Biochemist: The target is a gamma-glutamylcyclotransferase family protein from Sulfurovum sp. enrichment culture clone C5, possibly one domain of it: MQQIFVYGTLKRGFCNESYLKNTTFIDRAITVDKYPMILKYQAFPHLINVKGKGHHIKGEVYDIDDEVLLSLDLLEGYPEHYDRNYIDVKLANGVIKKVMVYFCNDCRDYKKYEMISEFKNWLDED

The starting design is a 63-residue minibinder: NKKEEEIIEFLKEVISRAKTLLKKVEEAKKNGEDAKKLIAKVLKALKQQIKNFKRFVKFKLKQ

Predicted structure:
Amino acid sequence: MQQIFVYGTLKRGFCNESYLKNTTFIDRAITVDKYPMILKYQAFPHLINVKGKGHHIKGEVYDIDDEVLLSLDLLEGYPEHYDRNYIDVKLANGVIKKVMVYFCNDCRDYKKYEMISEFKNWLDED
Amino acid sequence: NKKEEEIIEFLKEVISRAKTLLKKVEEAKKNGEDAKKLIAKVLKALKQQIKNFKRFVKFKLKQ
């Protein structure tokens, strides 16, 4: 079991939430360090591994096993499209934890996109 | 047209992700692994990518 920080479409209420449906939600969290998060095509959040730039990112922490990790890796296209690394986040209760997070490998031109601190507006129009 | 260009770029990403998924299945077979469980997860990921593409196209055409 390990903990993952999610900031985009995997969050509760977003289109990929079912990937985490059988996992344990731990808490809301914010990244200890700043990172750029872009909203690509006004629709898709991508986190960029450039520590110290951008914003403190709001998201959620889940406890996952290796089977869920494999499913997420397939969804995210790890390691070719997304990479993963460990970062520090501060939980809503104030506890700091080191958790895994996906970073986008394909976003060299991140500065040309809208930069956000929290992904709120997903295109869930049924 | 910028909307069409974005749709084309997203479709290219879907294709690229599908190729990544194919490579993973091929590697599992080459290593003598039972790929049945992996293929089920790959199908789920492909279905989700297609669903996301449909939502994205719908969003862009409504703008």
């Amino acid at each position: 079991m390990q903990q993952i920080f999610v900031y985009g479409t995997l969050k509760r209420g977003f289109c990929n939430e079912s990937y985490l449906k059988n996992t344990t939600f731990i808490d809301r969290a914010i990244t200890v360090d700043k990172y750029p998060m872009i909203l690509k095509y006004q629709a898709f959040p991508h986190l960029i591994n450039v520590k110290g730039k951008g914003h403190h990112i709001k998201g959620e922490v889940y406890d996952i096993d290796d089977e869920v990790l494999l499913s997420l890796d397939l969804l995210e296209g790890y390691p070719e499209h997304y990479d993963r690394n460990y970062i520090d986040v501060k939980l809503a209760n104030g506890v700091i934890k080191k958790v895994m997070v996906y970073f986008c490998n394909d976003c060299r031109d991140y500065k040309k996109y809208e930069m956000i601190s929290e992904f709120k507006n997903w295109l869930d129009e049924d | 047209n910028k909307k069409e260009e974005e749709i084309i770029e997203f479709l290219k990403e879907v294709i690229s992700r599908a190729k990544t998924l194919l490579k993973k299945v091929e590697e599992a077979k080459k290593n003598g692994e039972d790929a049945k469980k992996l293929i089920a997860k790959v199908l789920k990921a492909l279905k989700q990518q297609i669903k996301n593409f449909k939502r994205f196209v719908k969003f862009k055409l409504k703008q």

How does it sit?

Structural biologist: Every structure here, like every gain, loss or tie, is computed rather than measured. Two binder helices lie across the target. The binder's L21, L38, V42 and A45 gather around target L74, while its F10 and F56 meet target F44. Polar links include binder E13 to target K40 and binder K60 to target Y41 and Q42.

Biochemist: How does K to L at position 37, with K to I at position 60, stack up against the start?

Structural biologist: Behind it in predicted binding, so the start remains the current lead. K37 only grazes target E67, but K60 hydrogen-bonds to the target's Y41 backbone and Q42. Isoleucine's side chain cannot do that, a plausible cost, though the mutant has no reliable pose.

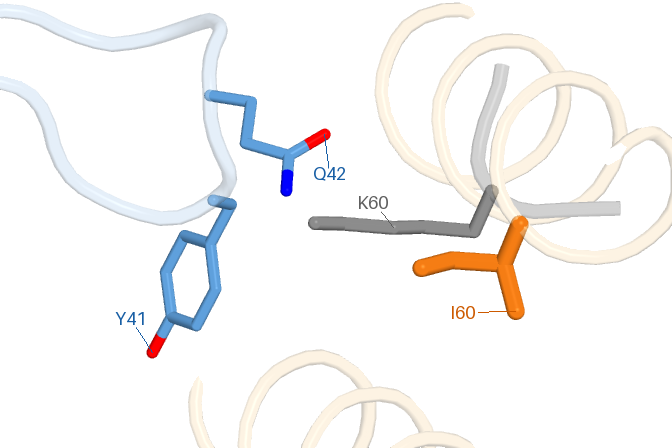
K to I at position 60 near target Y41 and Q42, with the old side chain gray, the new orange and target residues blue. These views use one predicted model apiece and draw its polar contacts as dashes; some don't hold up in repeat predictions, and the text doesn't count them.

Biochemist: Would L to V at position 38, with F to G at position 56, raise or lower binding?

Structural biologist: Lower it sharply, by prediction. L38 rests on target L74, and F56 on target Y41, A43 and F44. The mutant cannot be placed confidently, but removing an aromatic ring and shortening a leucine presumably sacrifices hydrophobic packing.

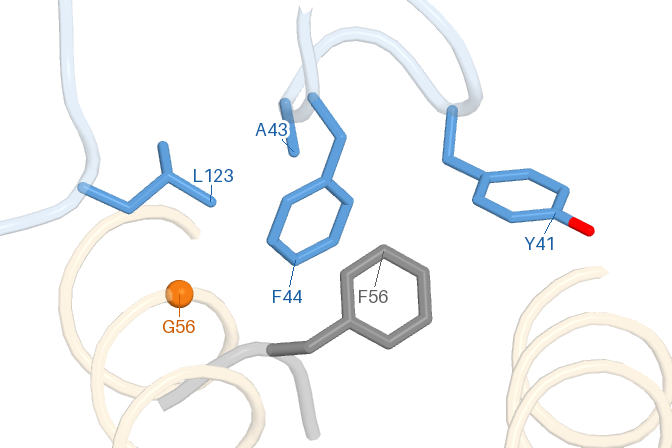
F to G at position 56, overlaid on the earlier pose, near target Y41, A43 and F44.

Biochemist: Do F to Y at position 10 and F to W at position 59 make a weaker binder?

Structural biologist: A stronger one, in fact, as modelled, and both edits carry forward. Y10 keeps target F44 and adds target Y41. F59 meets only target L123; W59 also reaches target Q42, A43 and W122, hydrogen-bonding to that tryptophan's backbone. The larger aromatics seem to cover this surface better.

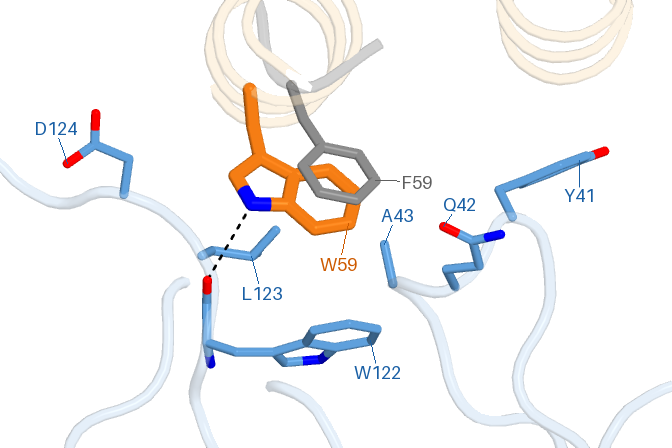
F to W at position 59, near target Q42, A43, W122 and L123.

Biochemist: Following K to V at position 24 and A to R at position 45, how does binding compare?

Structural biologist: It is predicted to be far worse, with no trustworthy pose. Both original residues touch target L74, and K24 hydrogen-bonds to the target's Y78 backbone. Valine cannot keep that bond, and arginine may crowd alanine's space.

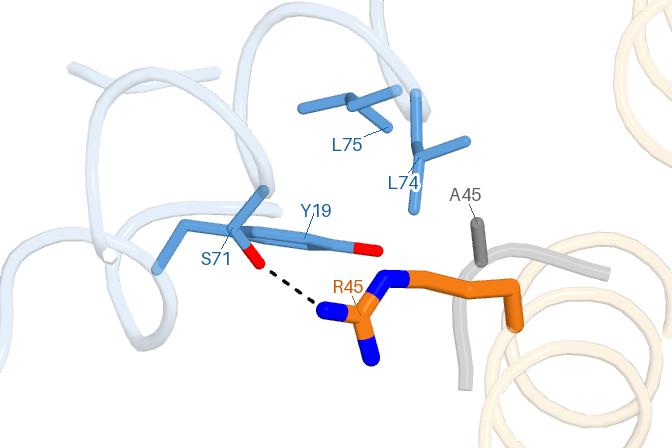
A to R at position 45, near target Y19, L74 and L75.

Biochemist: Would R to F at position 55, with W to F at position 59, bind more weakly or strongly?

Structural biologist: Probably neither; predicted binding is roughly equal, and the current lead stays. Position 55 trades target C15 for target W122, while position 59 gives up target W122 and L123. Gain and loss may cancel.

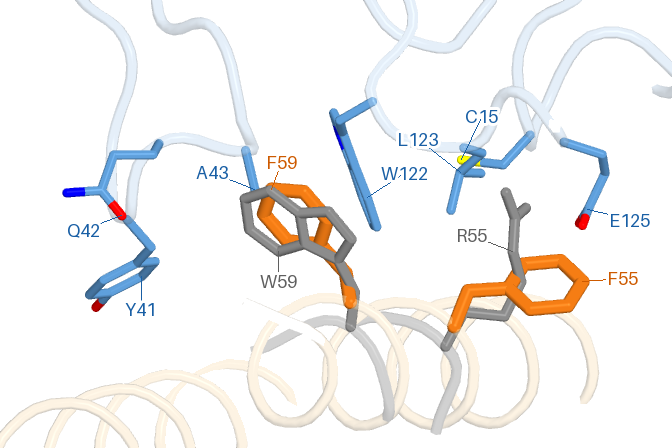
R to F at position 55 and W to F at position 59, near target C15, W122 and L123.

Biochemist: Where do L to Y at position 38 and Q to I at position 63 leave the binder?

Structural biologist: Roughly level in computed binding, so neither is kept. Y38 holds target L74 and adds target L70, without evident benefit. The terminal residue loses only a faint contact with target Q42.

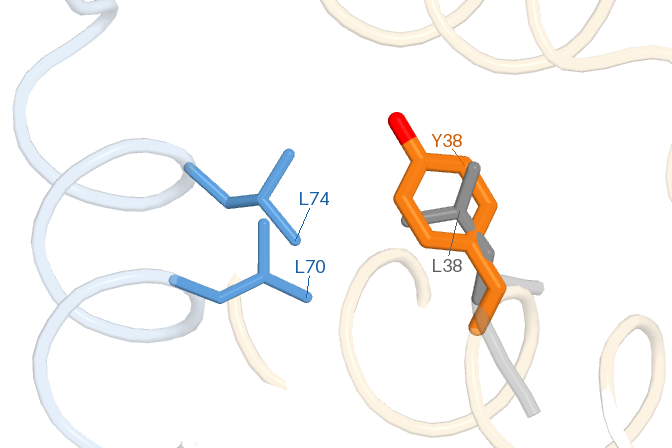
L to Y at position 38, near target L70 and L74.

Biochemist: Should K to R at position 44, with N to I at position 52, raise or lower binding?

Structural biologist: Raise it, the predictions say, and this becomes the current lead. R44 stays against target Y19 and adds a hydrogen bond to the target's S18 backbone. Position 52 exchanges a hydrogen bond to target N16 for packing against target C15 and F44, nonpolar partners that suit isoleucine. Either edit could be responsible.

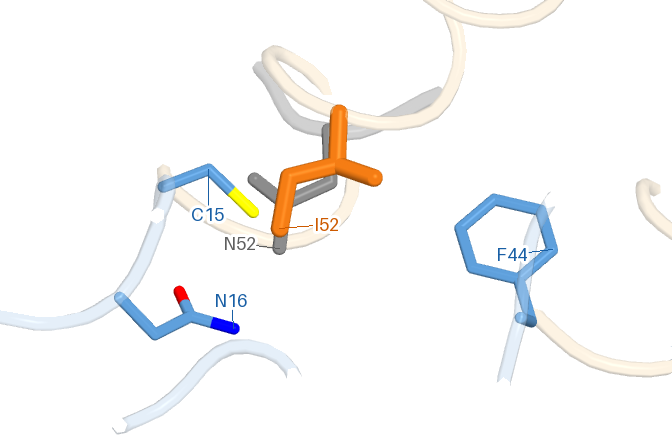
N to I at position 52, near target C15, N16 and F44.

Biochemist: Do E to L at position 6 and R to D at position 55 weaken it?

Structural biologist: Predicted binding is just equivalent, so neither is adopted. L6 keeps target Y41 and adds target Q42. R55 only skims target W122 and L123 here, as does D55, so reversing the charge may cost little.

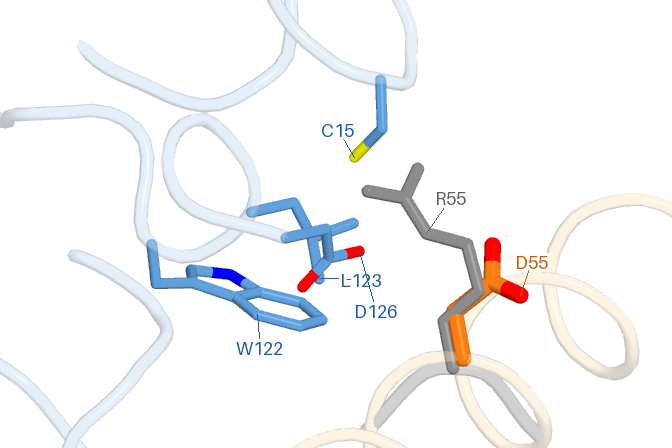
R to D at position 55, near target C15, W122 and L123.

Biochemist: After R to L at position 17 and K to L at position 41, how does it compare?

Structural biologist: It is predicted to bind better, and both edits join the current lead. L17 loses arginine's hydrogen bond to the target's E76 backbone and makes little contact. L41 drops lysine's polar links to target E67 and S71 but keeps target L70 and L74. Leucine may suit that greasy patch, though the contacts alone don't explain the gain.

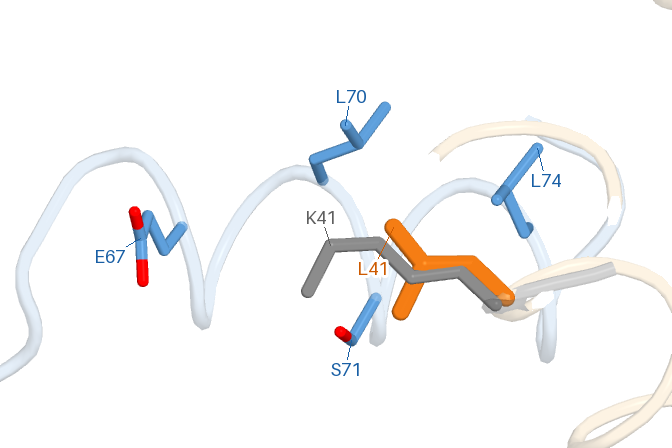
K to L at position 41, near target E67, L70, S71 and L74.

Biochemist: Weaker or stronger with S to H at position 16 and V to W at position 42?

Structural biologist: Much weaker, by prediction. V42 nestles against target L74, whereas W42 hardly reaches it, perhaps being too bulky to fit. Position 16 loses its light touch on target H81, and binder T20 loses its hold there too.

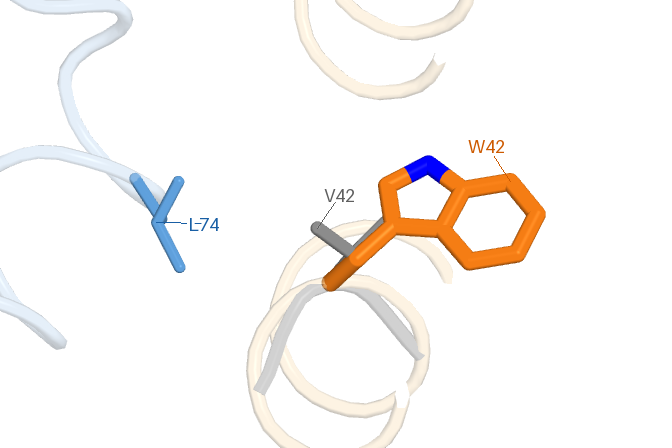
V to W at position 42, near target L74.

Biochemist: How does L to M at position 17, with F to Y at position 53, stack up?

Structural biologist: Behind the current lead in modelled binding. M17 settles against target E76, G77 and H81, where leucine makes little contact, and neither aromatic at 53 steadily engages the target. The contacts don't explain the drop.

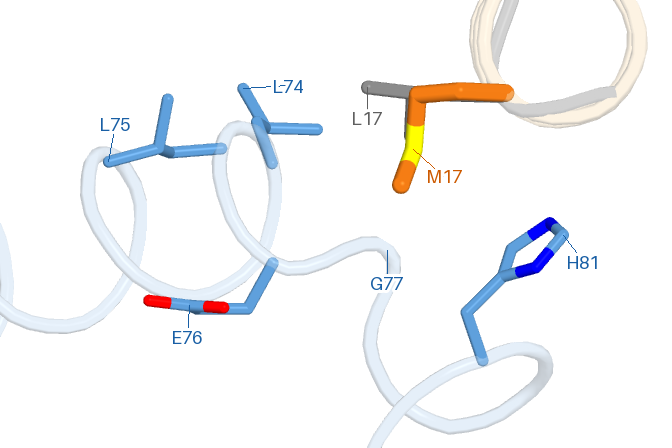
L to M at position 17, near target E76, G77 and H81.

Biochemist: Would I to M at position 52, with K to I at position 60, raise or lower binding?

Structural biologist: It is expected to lower it greatly. M52 retains target C15 and F44, but I60 loses lysine's hydrogen bonds to target Y41 and Q42. Both mutants carrying I60 fall behind, which implicates it without isolating it.

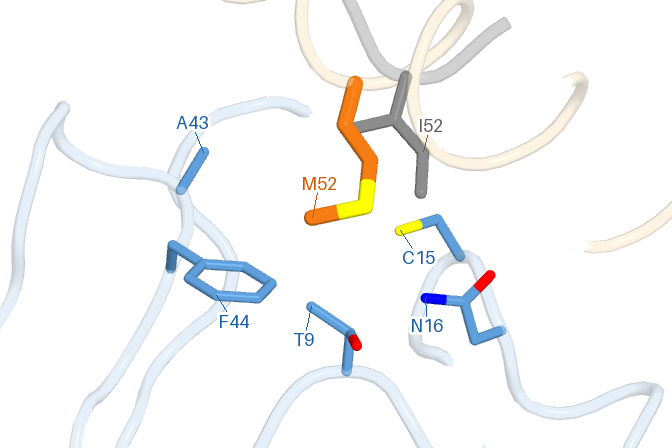
I to M at position 52, near target C15 and F44.

Biochemist: Do E to Q at position 6 and E to I at position 13 make a weaker binder?

Structural biologist: Yes, weaker, as computed. Q6 still lies against target Y41, but I13 forfeits the salt bridge to target K40 and the hydrogen bond to target Y41. That carboxylate is the likelier loss.

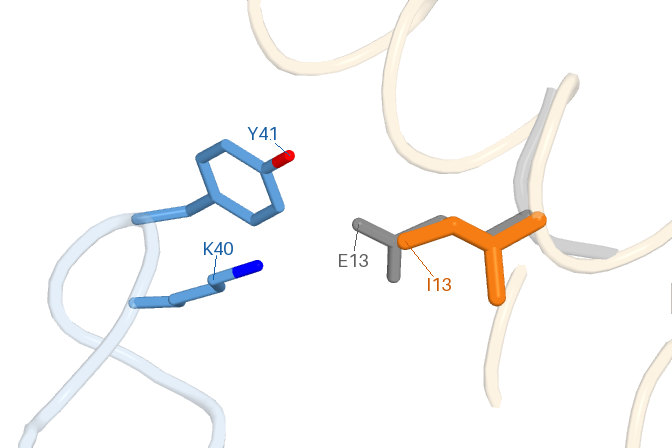
E to I at position 13, near target K40 and Y41.

Biochemist: How do E to L at position 6 and R to D at position 55 compare on the current lead?

Structural biologist: This time predicted binding is worse. L6 again adds target Q42, but R55 now leans on target W122 and pairs with target E125, which aspartate would tend to repel. An edit's cost seems to depend on what the old residue is doing in that particular design.

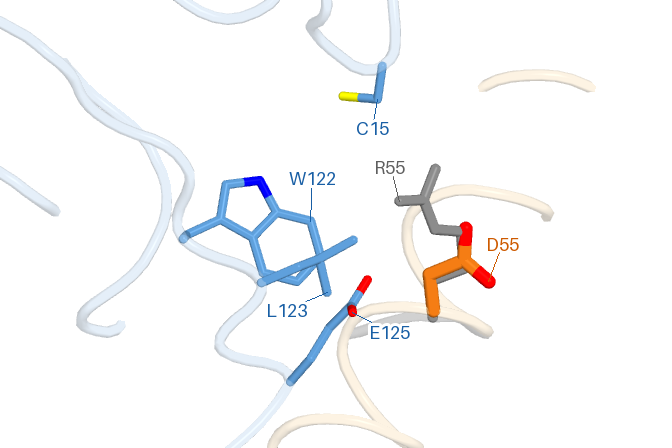
R to D at position 55, near target W122 and E125.

Biochemist: Would E to D at position 6, with I to V at position 52, be weaker or stronger?

Structural biologist: Probably neither; modelled binding is about equal, and the current lead stands. Both shorter side chains keep their chemistry and partners: target Y41 for D6, target C15 and F44 for V52.

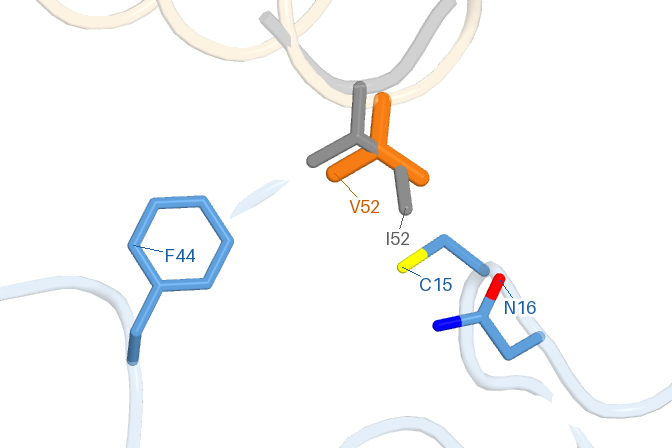
I to V at position 52, near target C15 and F44.

Biochemist: Where does L to A at position 17, with K to R at position 37, stand?

Structural biologist: Behind the current lead, by prediction. R37 preserves the salt bridge to target E67. L17 brushes target L74, L75, G77 and H81, and alanine only the last, so even loose coverage may matter.

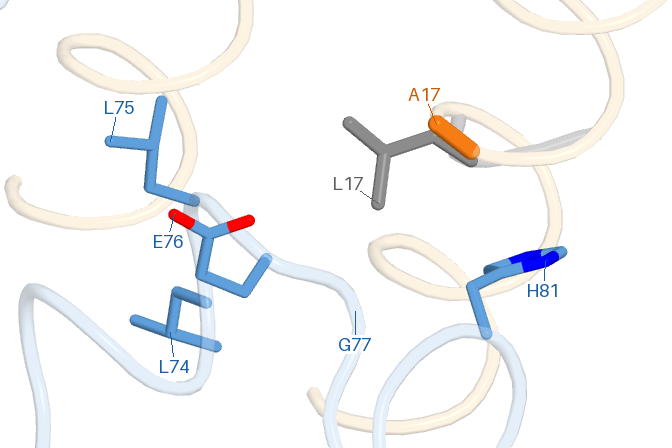
L to A at position 17, near target L74, L75, G77 and H81.

Biochemist: Would S to H at position 16, with L to D at position 41, raise or lower binding?

Structural biologist: Lower it steeply, in the predictions. H16 sits closer against target H81 than serine does, but D41 loses leucine's packing with target L70 and L74. A charge probably suits those leucines poorly, though H16 also features in another large drop.

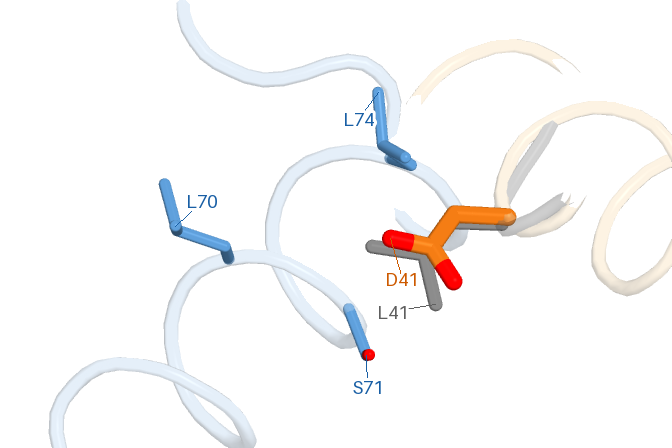
L to D at position 41, near target L70, S71 and L74.

Biochemist: Do Q to M at position 48 and Q to M at position 49 weaken it?

Structural biologist: Yes, predicted binding is far weaker. Q48 hydrogen-bonds to the target's C15 backbone and N16; M48 instead lies against target Y19, apparently a poor exchange. Position 49 loses a glancing contact with target L75.

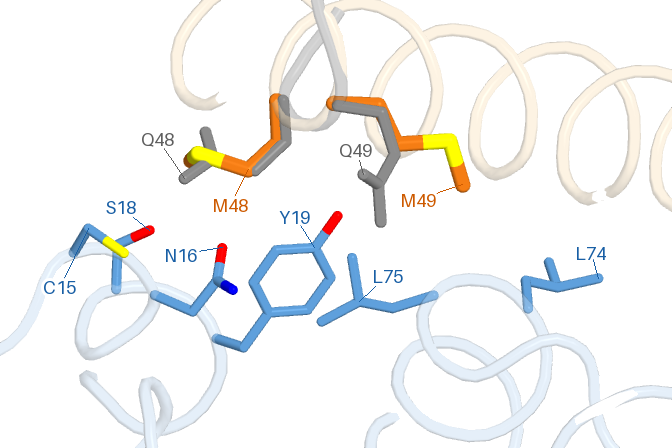
Q to M at positions 48 and 49, near target C15, N16, Y19 and L75.

Biochemist: Which design is best overall?

Structural biologist: The one carrying Y10, L17, L41, R44, I52 and W59, predicted to bind far better than the start, with a confidently modelled interface: NKKEEEIIEYLKEVISLAKTLLKKVEEAKKNGEDAKKLIALVLRALKQQIKIFKRFVKWKLKQ

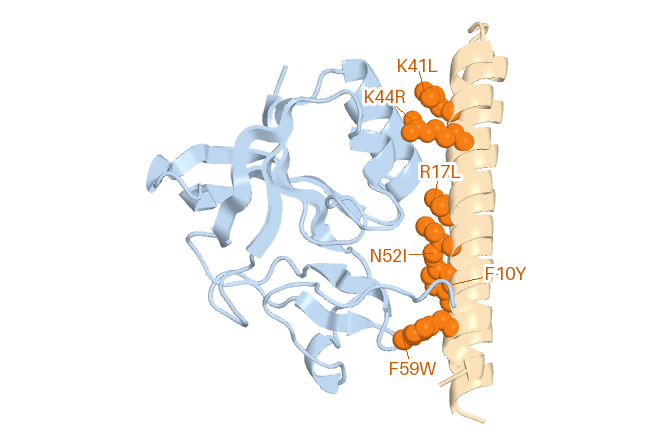
The final complex, with the target pale blue, the binder pale orange and side chains that differ from the start as orange spheres.

Biochemist: What does this target want from a binder?

Structural biologist: The edits come in pairs, so individual preferences are inferred. The predictions favor aliphatic side chains at binder positions 21, 38, 41 and 42 around target L74, with tyrosine tolerated at 38. They favor aromatics at 10, 56 and 59 across target Y41 to F44, isoleucine or valine at 52, and leucine at 17.

Around that packing, they favor specific polar partners: binder E13 for target K40, K24 for the target's Y78 backbone, R44 for the target's S18 backbone, Q48 for target C15 and N16, and K60 for target Y41 and Q42. They disfavor making 13, 24, 48 or 60 nonpolar, adding bulk at 42 or 45, placing aspartate at 41, or stripping the ring from 56.